User: A lysine sits between a glycine and a proline in a surface loop of my target, a thiol reductase thioredoxin from Flavobacteriaceae. The binder is a nanobody, numbered sequentially along its chain.

Target: MKSILVTVLFICSSMIFSQEFNKEITLENGKKFLLGKINLDGLNSEPYQAWFQQQHESYDVDETLIKVIKKPLKGHQIKLFLGTWCGDSKREVPRIIKILETANFPMKKLEIVALDRRKGLVKTSPTGEEQGLNIIKVPTIIFFKDGKEVNRIVESPIESLEEDTVQIVSGKPYTPNYATLSKTK

Starting nanobody: QVQLQESGGGLVQAGGSLRLSCTYSGQFASISPMGWFRQAPGKERETVATIGIGGGGTQYADAVKGRFTISRDNAKDTVYLEMNSLKPEDTAVYYCASLRYSYNGLVPDNWGQGTQVTVSS

A model of the two together, with the target as the first chain:
């Protein structure tokens, strides 16, 4: 009896730890969204796979710009904030993922965080990955090098995800969308 | 940072053709979008054409569409403006510029000295 109970508790604890990624919230109207740390398995599951796979497959990556991105990109870490409920995120997130894959970016250096849509919690995560990063729109793609933010793409690219990424990872001055709500250099 | 030098301006008859060149150098020049701008006497400087870092993403002012072609050769560190079917109203000082990315699109960052284009009737 004690051994069986201990085994069940360990199994339940393991299941709780394995739900660290891809937590899903179901609203009272039955709509669902991902919240907190997520990975591509979460984005490739129902109901998110429909928009994720469609946008990912249909995007025509600029291979010429990928050749420019590959080398400088290797030294970066990326934090990607999204809302699976946000049209701009549904458009841009699959596309940036395809760009990173095509550039052979080490995907373990990509942290993906899904943010809340609920009243009073909008654009927050229960584990706080957004804190101190001034996430005012989703998606927000933040590039870090040596632990320091280099720059970010906010909501949508100015020209294209590839062109904007070239500027950022090469260290060229780049002014993201909504920078007028924050200090610019 | 980016240095730009235009050449190829001059006097040409209406209906004629001219090719402007702009050599660029300096930090970030090869990954900067580029543009041609012009300023007629007594008028404000206006965009003529812009080109992306890979040589695509060309955009043209309505007044020059179908007559002007912007192109780029990063191996020669040069951006070109091929001007055909020139009109007297194309008379201006033409400037090459490097551009930067900003929330309002591509904006001029560094300027060349300019080259005069004069189209006689």
């Amino acid at each position: 009896m004690k051994s069986i109970l201990v085994t069940v508790l360990f199994i339940c604890s393991s299941m709780i730890f394995s739900q660290e990624f891809n937590k899903e919230i179901t609203l009272e109207n039955g709509k669902k969204f991902l919240l907190g740390k997520i990975n591509l398995d979460g984005l490739n599951s129902e109901p998110y796979q429909a928009w994720f796979q469609q946008q990912h497959e249909s995007y025509d990556v600029d291979e010429t710009l990928i050749k420019v991105i590959k080398k400088p990109l290797k030294g970066h870490q990326i934090k990607l904030f999204l809302g699976t409920w946000c049209g701009d995120s549904k458009r841009e997130v699959p596309r940036i993922i395809k760009i990173l894959e095509t550039a052979n970016f080490p995907m373990k250096k990509l942290e993906i965080v899904a943010l809340d849509r609920r009243k009073g919690l909008v654009k927050t995560s229960p584990t706080g990955e957004e804190q101190g990063l001034n996430i005012i729109k989703v998606p927000t793609i933040i590039f870090f090098k040596d632990g320091k933010e280099v720059n970010r793409i906010v909501e949508s690219p100015i020209e294209s995800l590839e062109e904007d990424t070239v500027q950022i990872v090469s260290g060229k001055p780049y002014t993201p969308n909504y920078a007028t709500l924050s200090k610019t250099k | 940072q980016v240095q730009l030098q235009e050449s190829g301006g001059g006097l040409v008859q209406a209906g004629g053709s001219l090719r402007l060149s702009c050599t660029y150098s300096g930090q970030f020049a090869s990954i900067s979008p580029m543009g041609w701008f012009r300023q007629a006497p007594g008028k404000e400087r206006e965009t003529v054409a812009t080109i992306g870092i890979g040589g695509g993403g060309t955009q043209y002012a309505d007044a020059v569409k179908g007559r002007f072609t912007i192109s780029r050769d990063n191996a020669k560190d040069t951006v070109y403006l091929e001007m055909n079917s020139l009109k007297p109203e194309d008379t201006a000082v033409y400037y090459c510029a490097s551009l930067r990315y900003s929330y309002n699109g591509l904006v001029p960052d560094n300027w060349g000295q300019g080259t005069q284009v004069t189209v006689s009737s």

Advisor: That lysine is the target's K172, and the site also includes the acidic E159 and E163 and the hydrophobic L65 and V166. Every structure and outcome here is computed, and none is confirmed by experiment.

User: In the first round, does the nanobody with S32->A and L99->T bind more tightly than the starting design?

Advisor: No, it is predicted to bind far less tightly. The binder's S32 grazes the target's K172, and L99 makes a backbone hydrogen bond to it. The variant has no reliable pose, and neither mutation can be blamed alone.

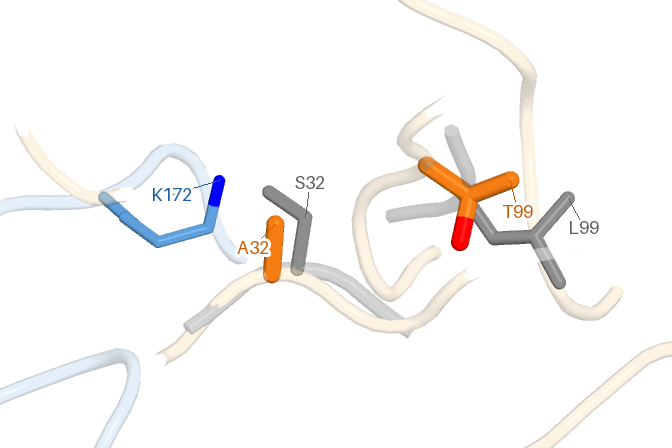
S32->A and L99->T near K172, with old side chains gray, new ones orange and target residues blue. Here and below, any dashes link polar atoms that lie close in one sampled model; the text counts only contacts that most of the models share.

User: Is binding better after Y101->S, or not?

Advisor: Not. It's predicted to be far worse. In CDR3, Y101 lies against the target's I158, E159, E163, Q167 and Y174, hydrogen-bonds to E163 and pairs backbones with T175. Serine gives no dependable pose, probably because it cannot fill the ring's space.

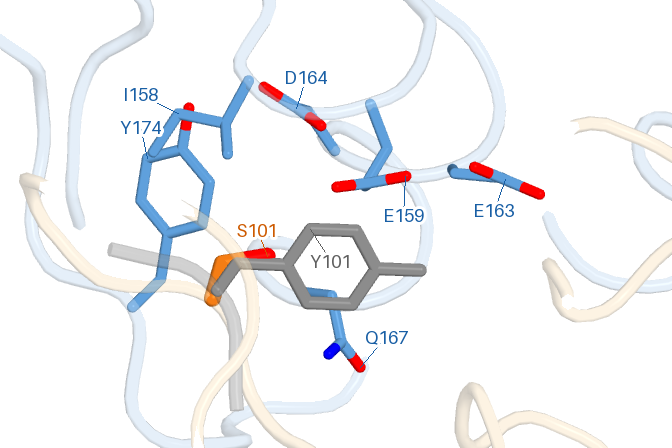
Y101->S among the target's I158, E159, E163, Q167 and Y174.

User: Does G105->R improve recognition of the target?

Advisor: No, predicted recognition worsens. This CDR3 glycine just brushes the target's I158, and with arginine the pose becomes uncertain. The loop may need glycine's flexibility or small size.

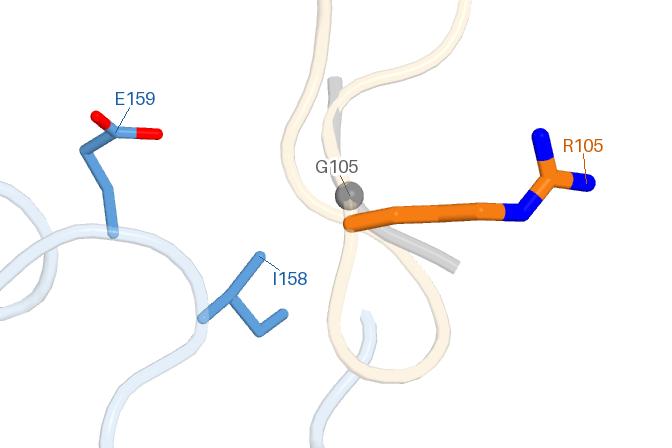
G105->R beside the target's I158 and E159.

User: What happens to binding with I31->F?

Advisor: Predicted binding deteriorates sharply. In CDR1, I31 nestles against the target's V166 and K172, with a backbone hydrogen bond to Q167. Phenylalanine yields no trustworthy pose, so its ring may be too bulky here.

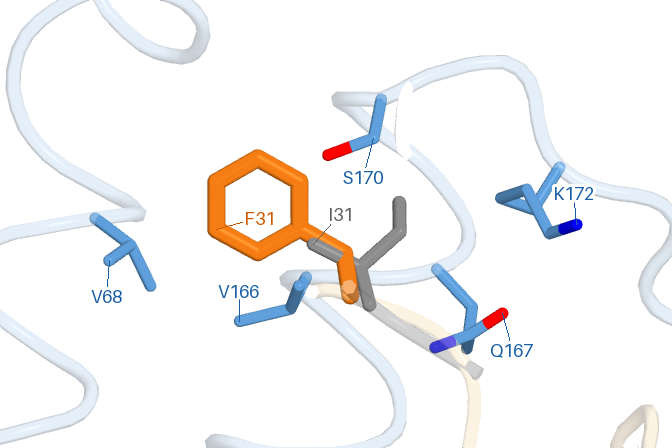
I31->F near the target's V166, Q167 and K172.

User: Is F28->D with Y103->W a favourable change?

Advisor: No, it is modelled as highly unfavourable. The binder's F28 covers the target's G171, K172 and P173, while Y103 rests on T180. No convincing pose remains. Replacing a packed ring with a charge could be costly, but tryptophan may contribute too.

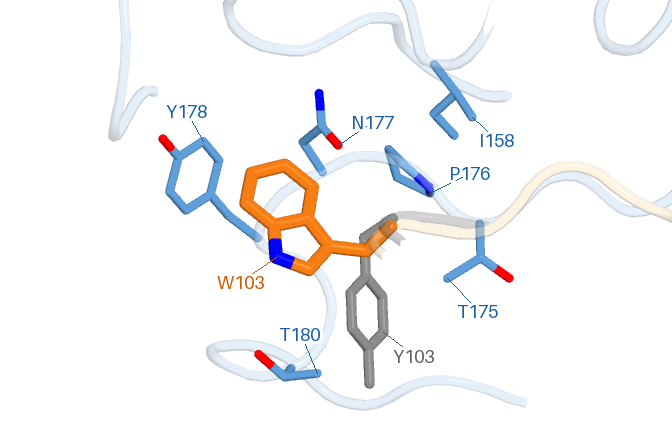
Y103->W laid onto the earlier pose, near the target's T175, N177 and T180.

User: I'm worried Y103->S might wreck binding. Should I be?

Advisor: Yes, binding is predicted to worsen, though less than with the previous pair. Serine removes the ring that meets the target's T180 and leaves the pose in doubt, suggesting that this packing matters.

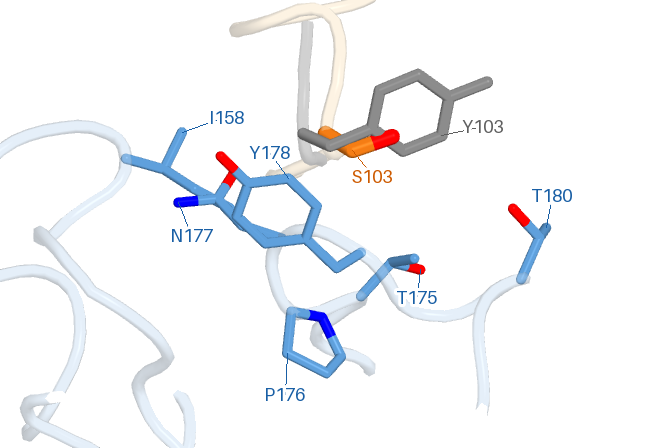
Y103->S near the target's T175, N177 and T180.

User: Does the Y101->K variant bind more tightly than the best design so far?

Advisor: No, far less tightly in the prediction, with no settled pose. Lysine might seem suited to the target's E159 and E163, but its thin chain probably cannot replace a ring that also meets I158 and Y174.

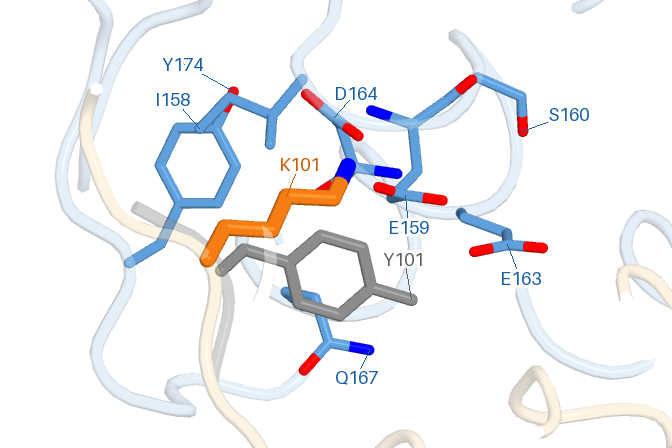
Y101->K laid onto the earlier pose, among the target's I158, E159, E163 and Y174.

User: Is binding better after I53->R?

Advisor: No, it's expected to be much worse. In CDR2, I53 sits on the target's L65 and V166. Arginine gives no credible pose, plausibly because it brings a charge onto a hydrophobic patch.

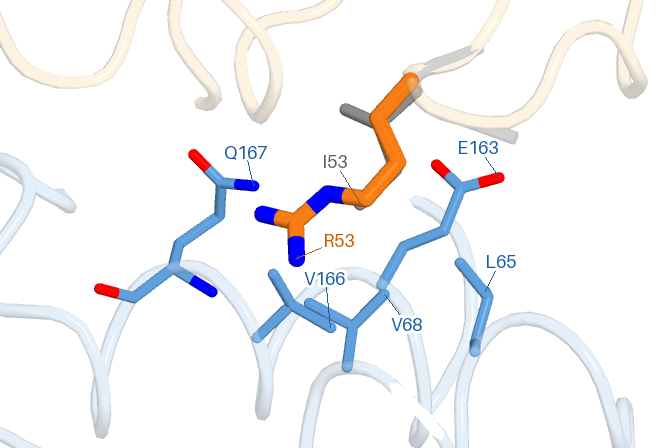
I53->R laid onto the earlier pose, near the target's L65 and V166.

User: Does Y101->D improve recognition?

Advisor: No, computed recognition worsens greatly, again without a clear pose. Aspartate may repel the target's E159 and E163, but since serine and lysine also fare badly, the missing tyrosine is the likelier common cause.

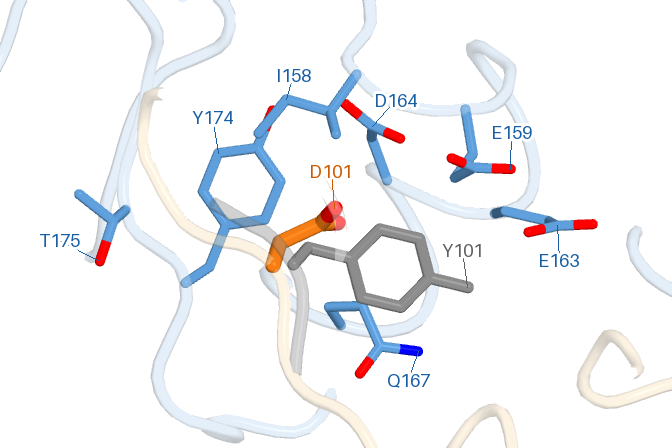
Y101->D laid onto the earlier pose, near the target's E159, E163 and Y174.

User: What happens when the binder carries R100->Y?

Advisor: Predicted binding improves. The CDR3 arginine only skims the target's K172 and T175, whereas tyrosine packs against P173. The binder's S32 gains a hydrogen bond to K172 and D109 a salt bridge to it, while L106 leaves the target's E159. A ring suits proline, and removing a positive charge near the lysine may help. Y100 is carried forward.

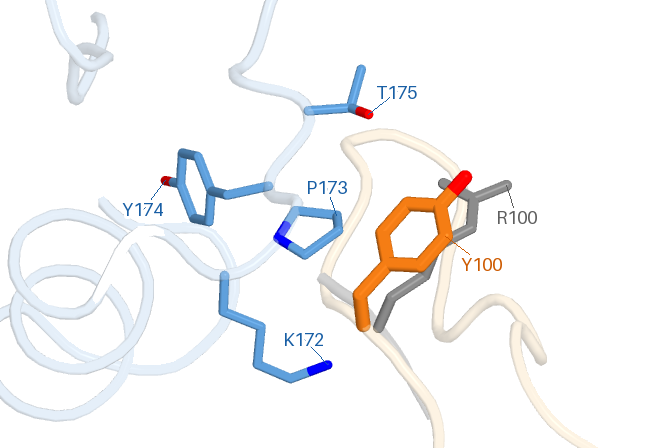
R100->Y beside the target's K172, P173 and T175.

User: Is Y101->N with Y103->D favourable?

Advisor: No, the pair is predicted to be very unfavourable and has no reliable pose. Y101's broad packing is at stake, as is that of Y103, which now lies along the target's T175, N177 and T180 and pairs backbones with T175. Losing both rings probably hurts, though their shares cannot be separated.

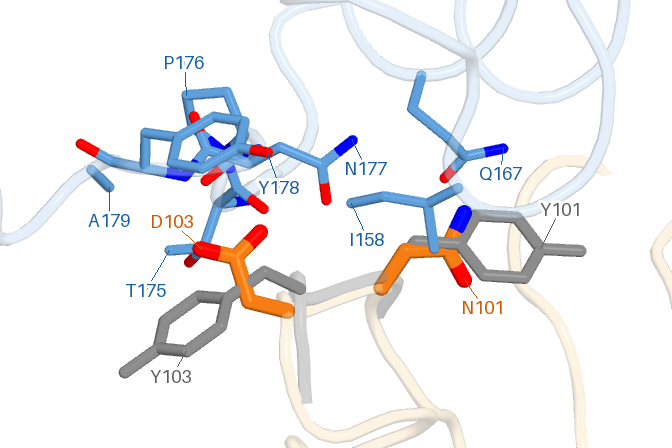
Y101->N and Y103->D laid onto the earlier pose, near the target's I158, Q167, T175 and N177.

User: Should I worry about G52->R?

Advisor: No, it should enhance binding, according to the prediction. The CDR2 glycine hardly reaches the target's E163. Arginine lies along E159 and E163 and forms a salt bridge with E159, so its length and charge seem to suit this acidic patch. R52 stays.

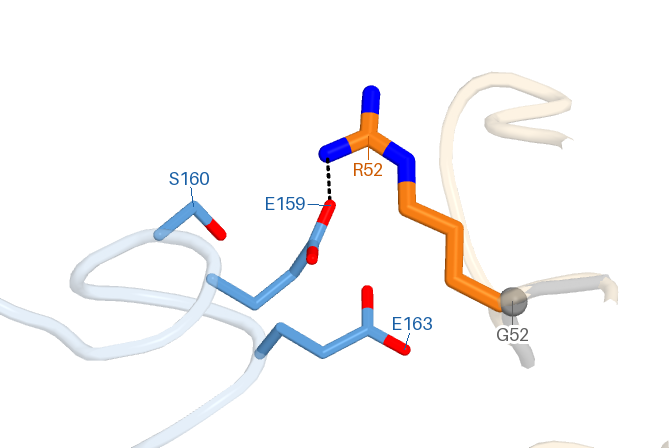
G52->R beside the target's E159 and E163.

User: Does the L106->R variant bind more tightly than the best design so far?

Advisor: Yes, it is modelled as tighter. In CDR3, L106 now has no lasting target contact, while arginine forms a salt bridge with E159, the likely source of the gain. The binder's R52 adds a hydrogen bond to E159's backbone and Y103 gains packing on the target's N177, though I53 loses a backbone hydrogen bond to E163. R106 is kept.

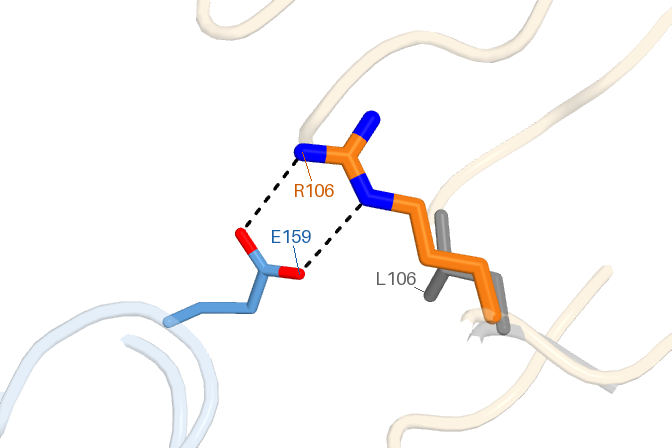
L106->R beside the target's E159.

User: Is binding better after F28->W, or not?

Advisor: Not better; it's predicted to be about the same. Tryptophan keeps phenylalanine's contact with the target's G171 and K172, reaches P173 and hydrogen-bonds to the backbone of S170. These additions bring no clear benefit, so either ring seems adequate. F28 remains.

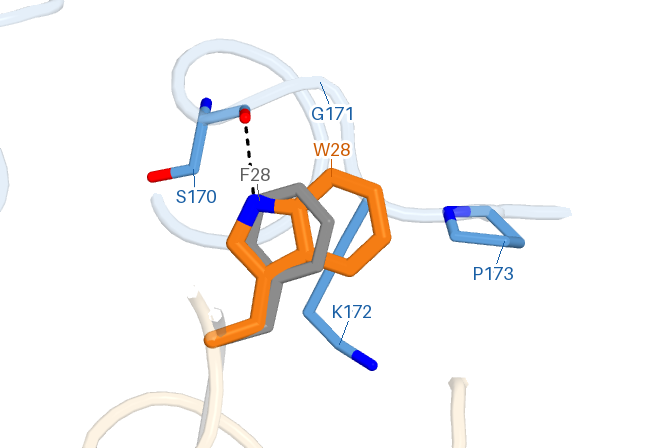
F28->W over the target's S170, G171, K172 and P173.

User: Does S102->Q improve recognition?

Advisor: No, predicted recognition worsens greatly. The CDR3 serine lightly touches the target's I158 and T175. Glutamine presses on T175 and the binder's I31 gains the target's V68, but Y101 loses its packing on I158 and Y103 its packing on T175. The longer side chain may displace its aromatic neighbours, so S102 stays.

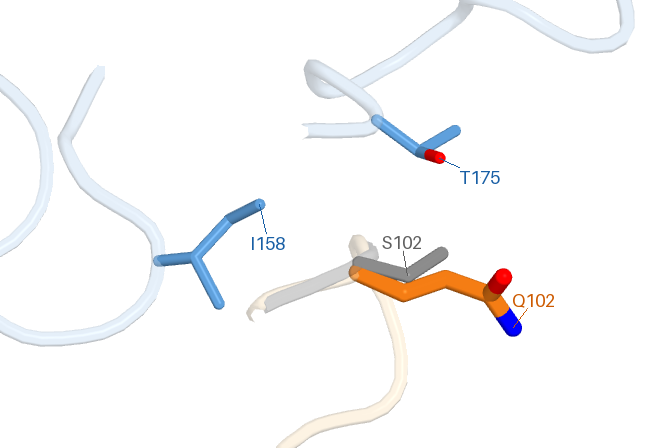
S102->Q near the target's I158 and T175.

User: What happens with M34->S and G56->R together?

Advisor: Predicted binding improves, and both are kept. Position 34 in CDR1 has no stable target contact before or after, and position 56 in CDR2 goes from none to grazing the target's D62. Elsewhere, the binder's P33 settles on the target's Q167, and I53 and G54 gain backbone hydrogen bonds to E163. The effect may be indirect, and neither mutation can be credited alone.

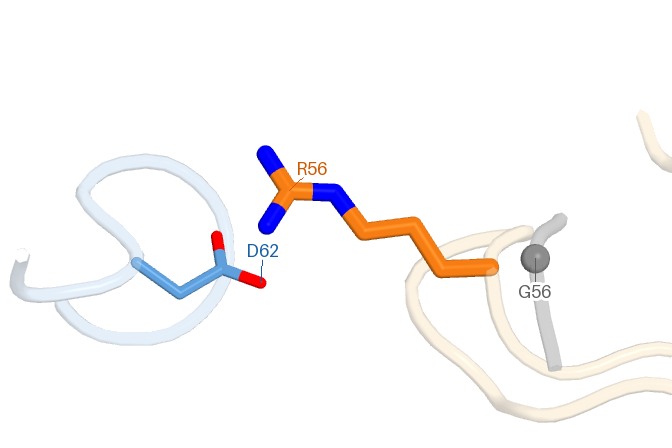
G56->R near the target's D62.

User: Which design is best overall?

Advisor: The one carrying M34->S, G52->R, G56->R, R100->Y and L106->R. Its predicted binding is far better than the start's, and its interface is modelled with confidence.

Final nanobody: QVQLQESGGGLVQAGGSLRLSCTYSGQFASISPSGWFRQAPGKERETVATIRIGGRGTQYADAVKGRFTISRDNAKDTVYLEMNSLKPEDTAVYYCASLYYSYNGRVPDNWGQGTQVTVSS

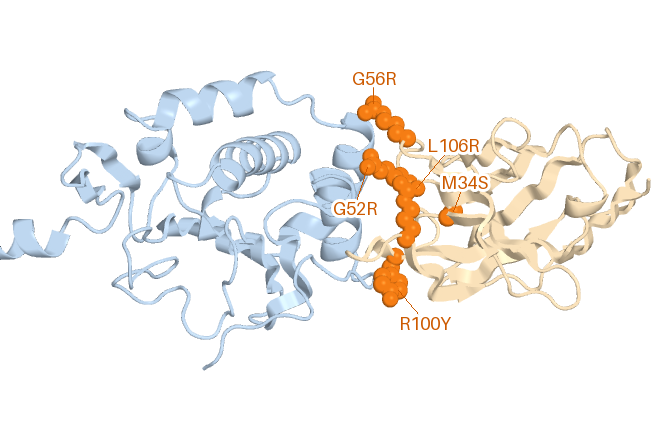
The final complex, with the target pale blue, the binder pale orange and side chains that differ from the start as orange spheres.

User: So what does this target want from a binder?

Advisor: The predictions favour a tyrosine at binder position 101, set among the target's I158, E159, E163, Q167 and Y174, with tyrosines at 100 against P173 and at 103 along T175 to N177. They favour arginines at 52 and 106 facing E159, and isoleucines at 31 and 53 around V166. Near the target's K172, the preferred design has a ring at 28, a backbone hydrogen bond from L99 and a salt bridge from D109. S34 and R56 are supported only as a pair.

The predictions argue against trading the tyrosines at 101 or 103 for small or charged residues, enlarging I31, S102 or G105, or putting arginine on the hydrophobic patch beneath I53.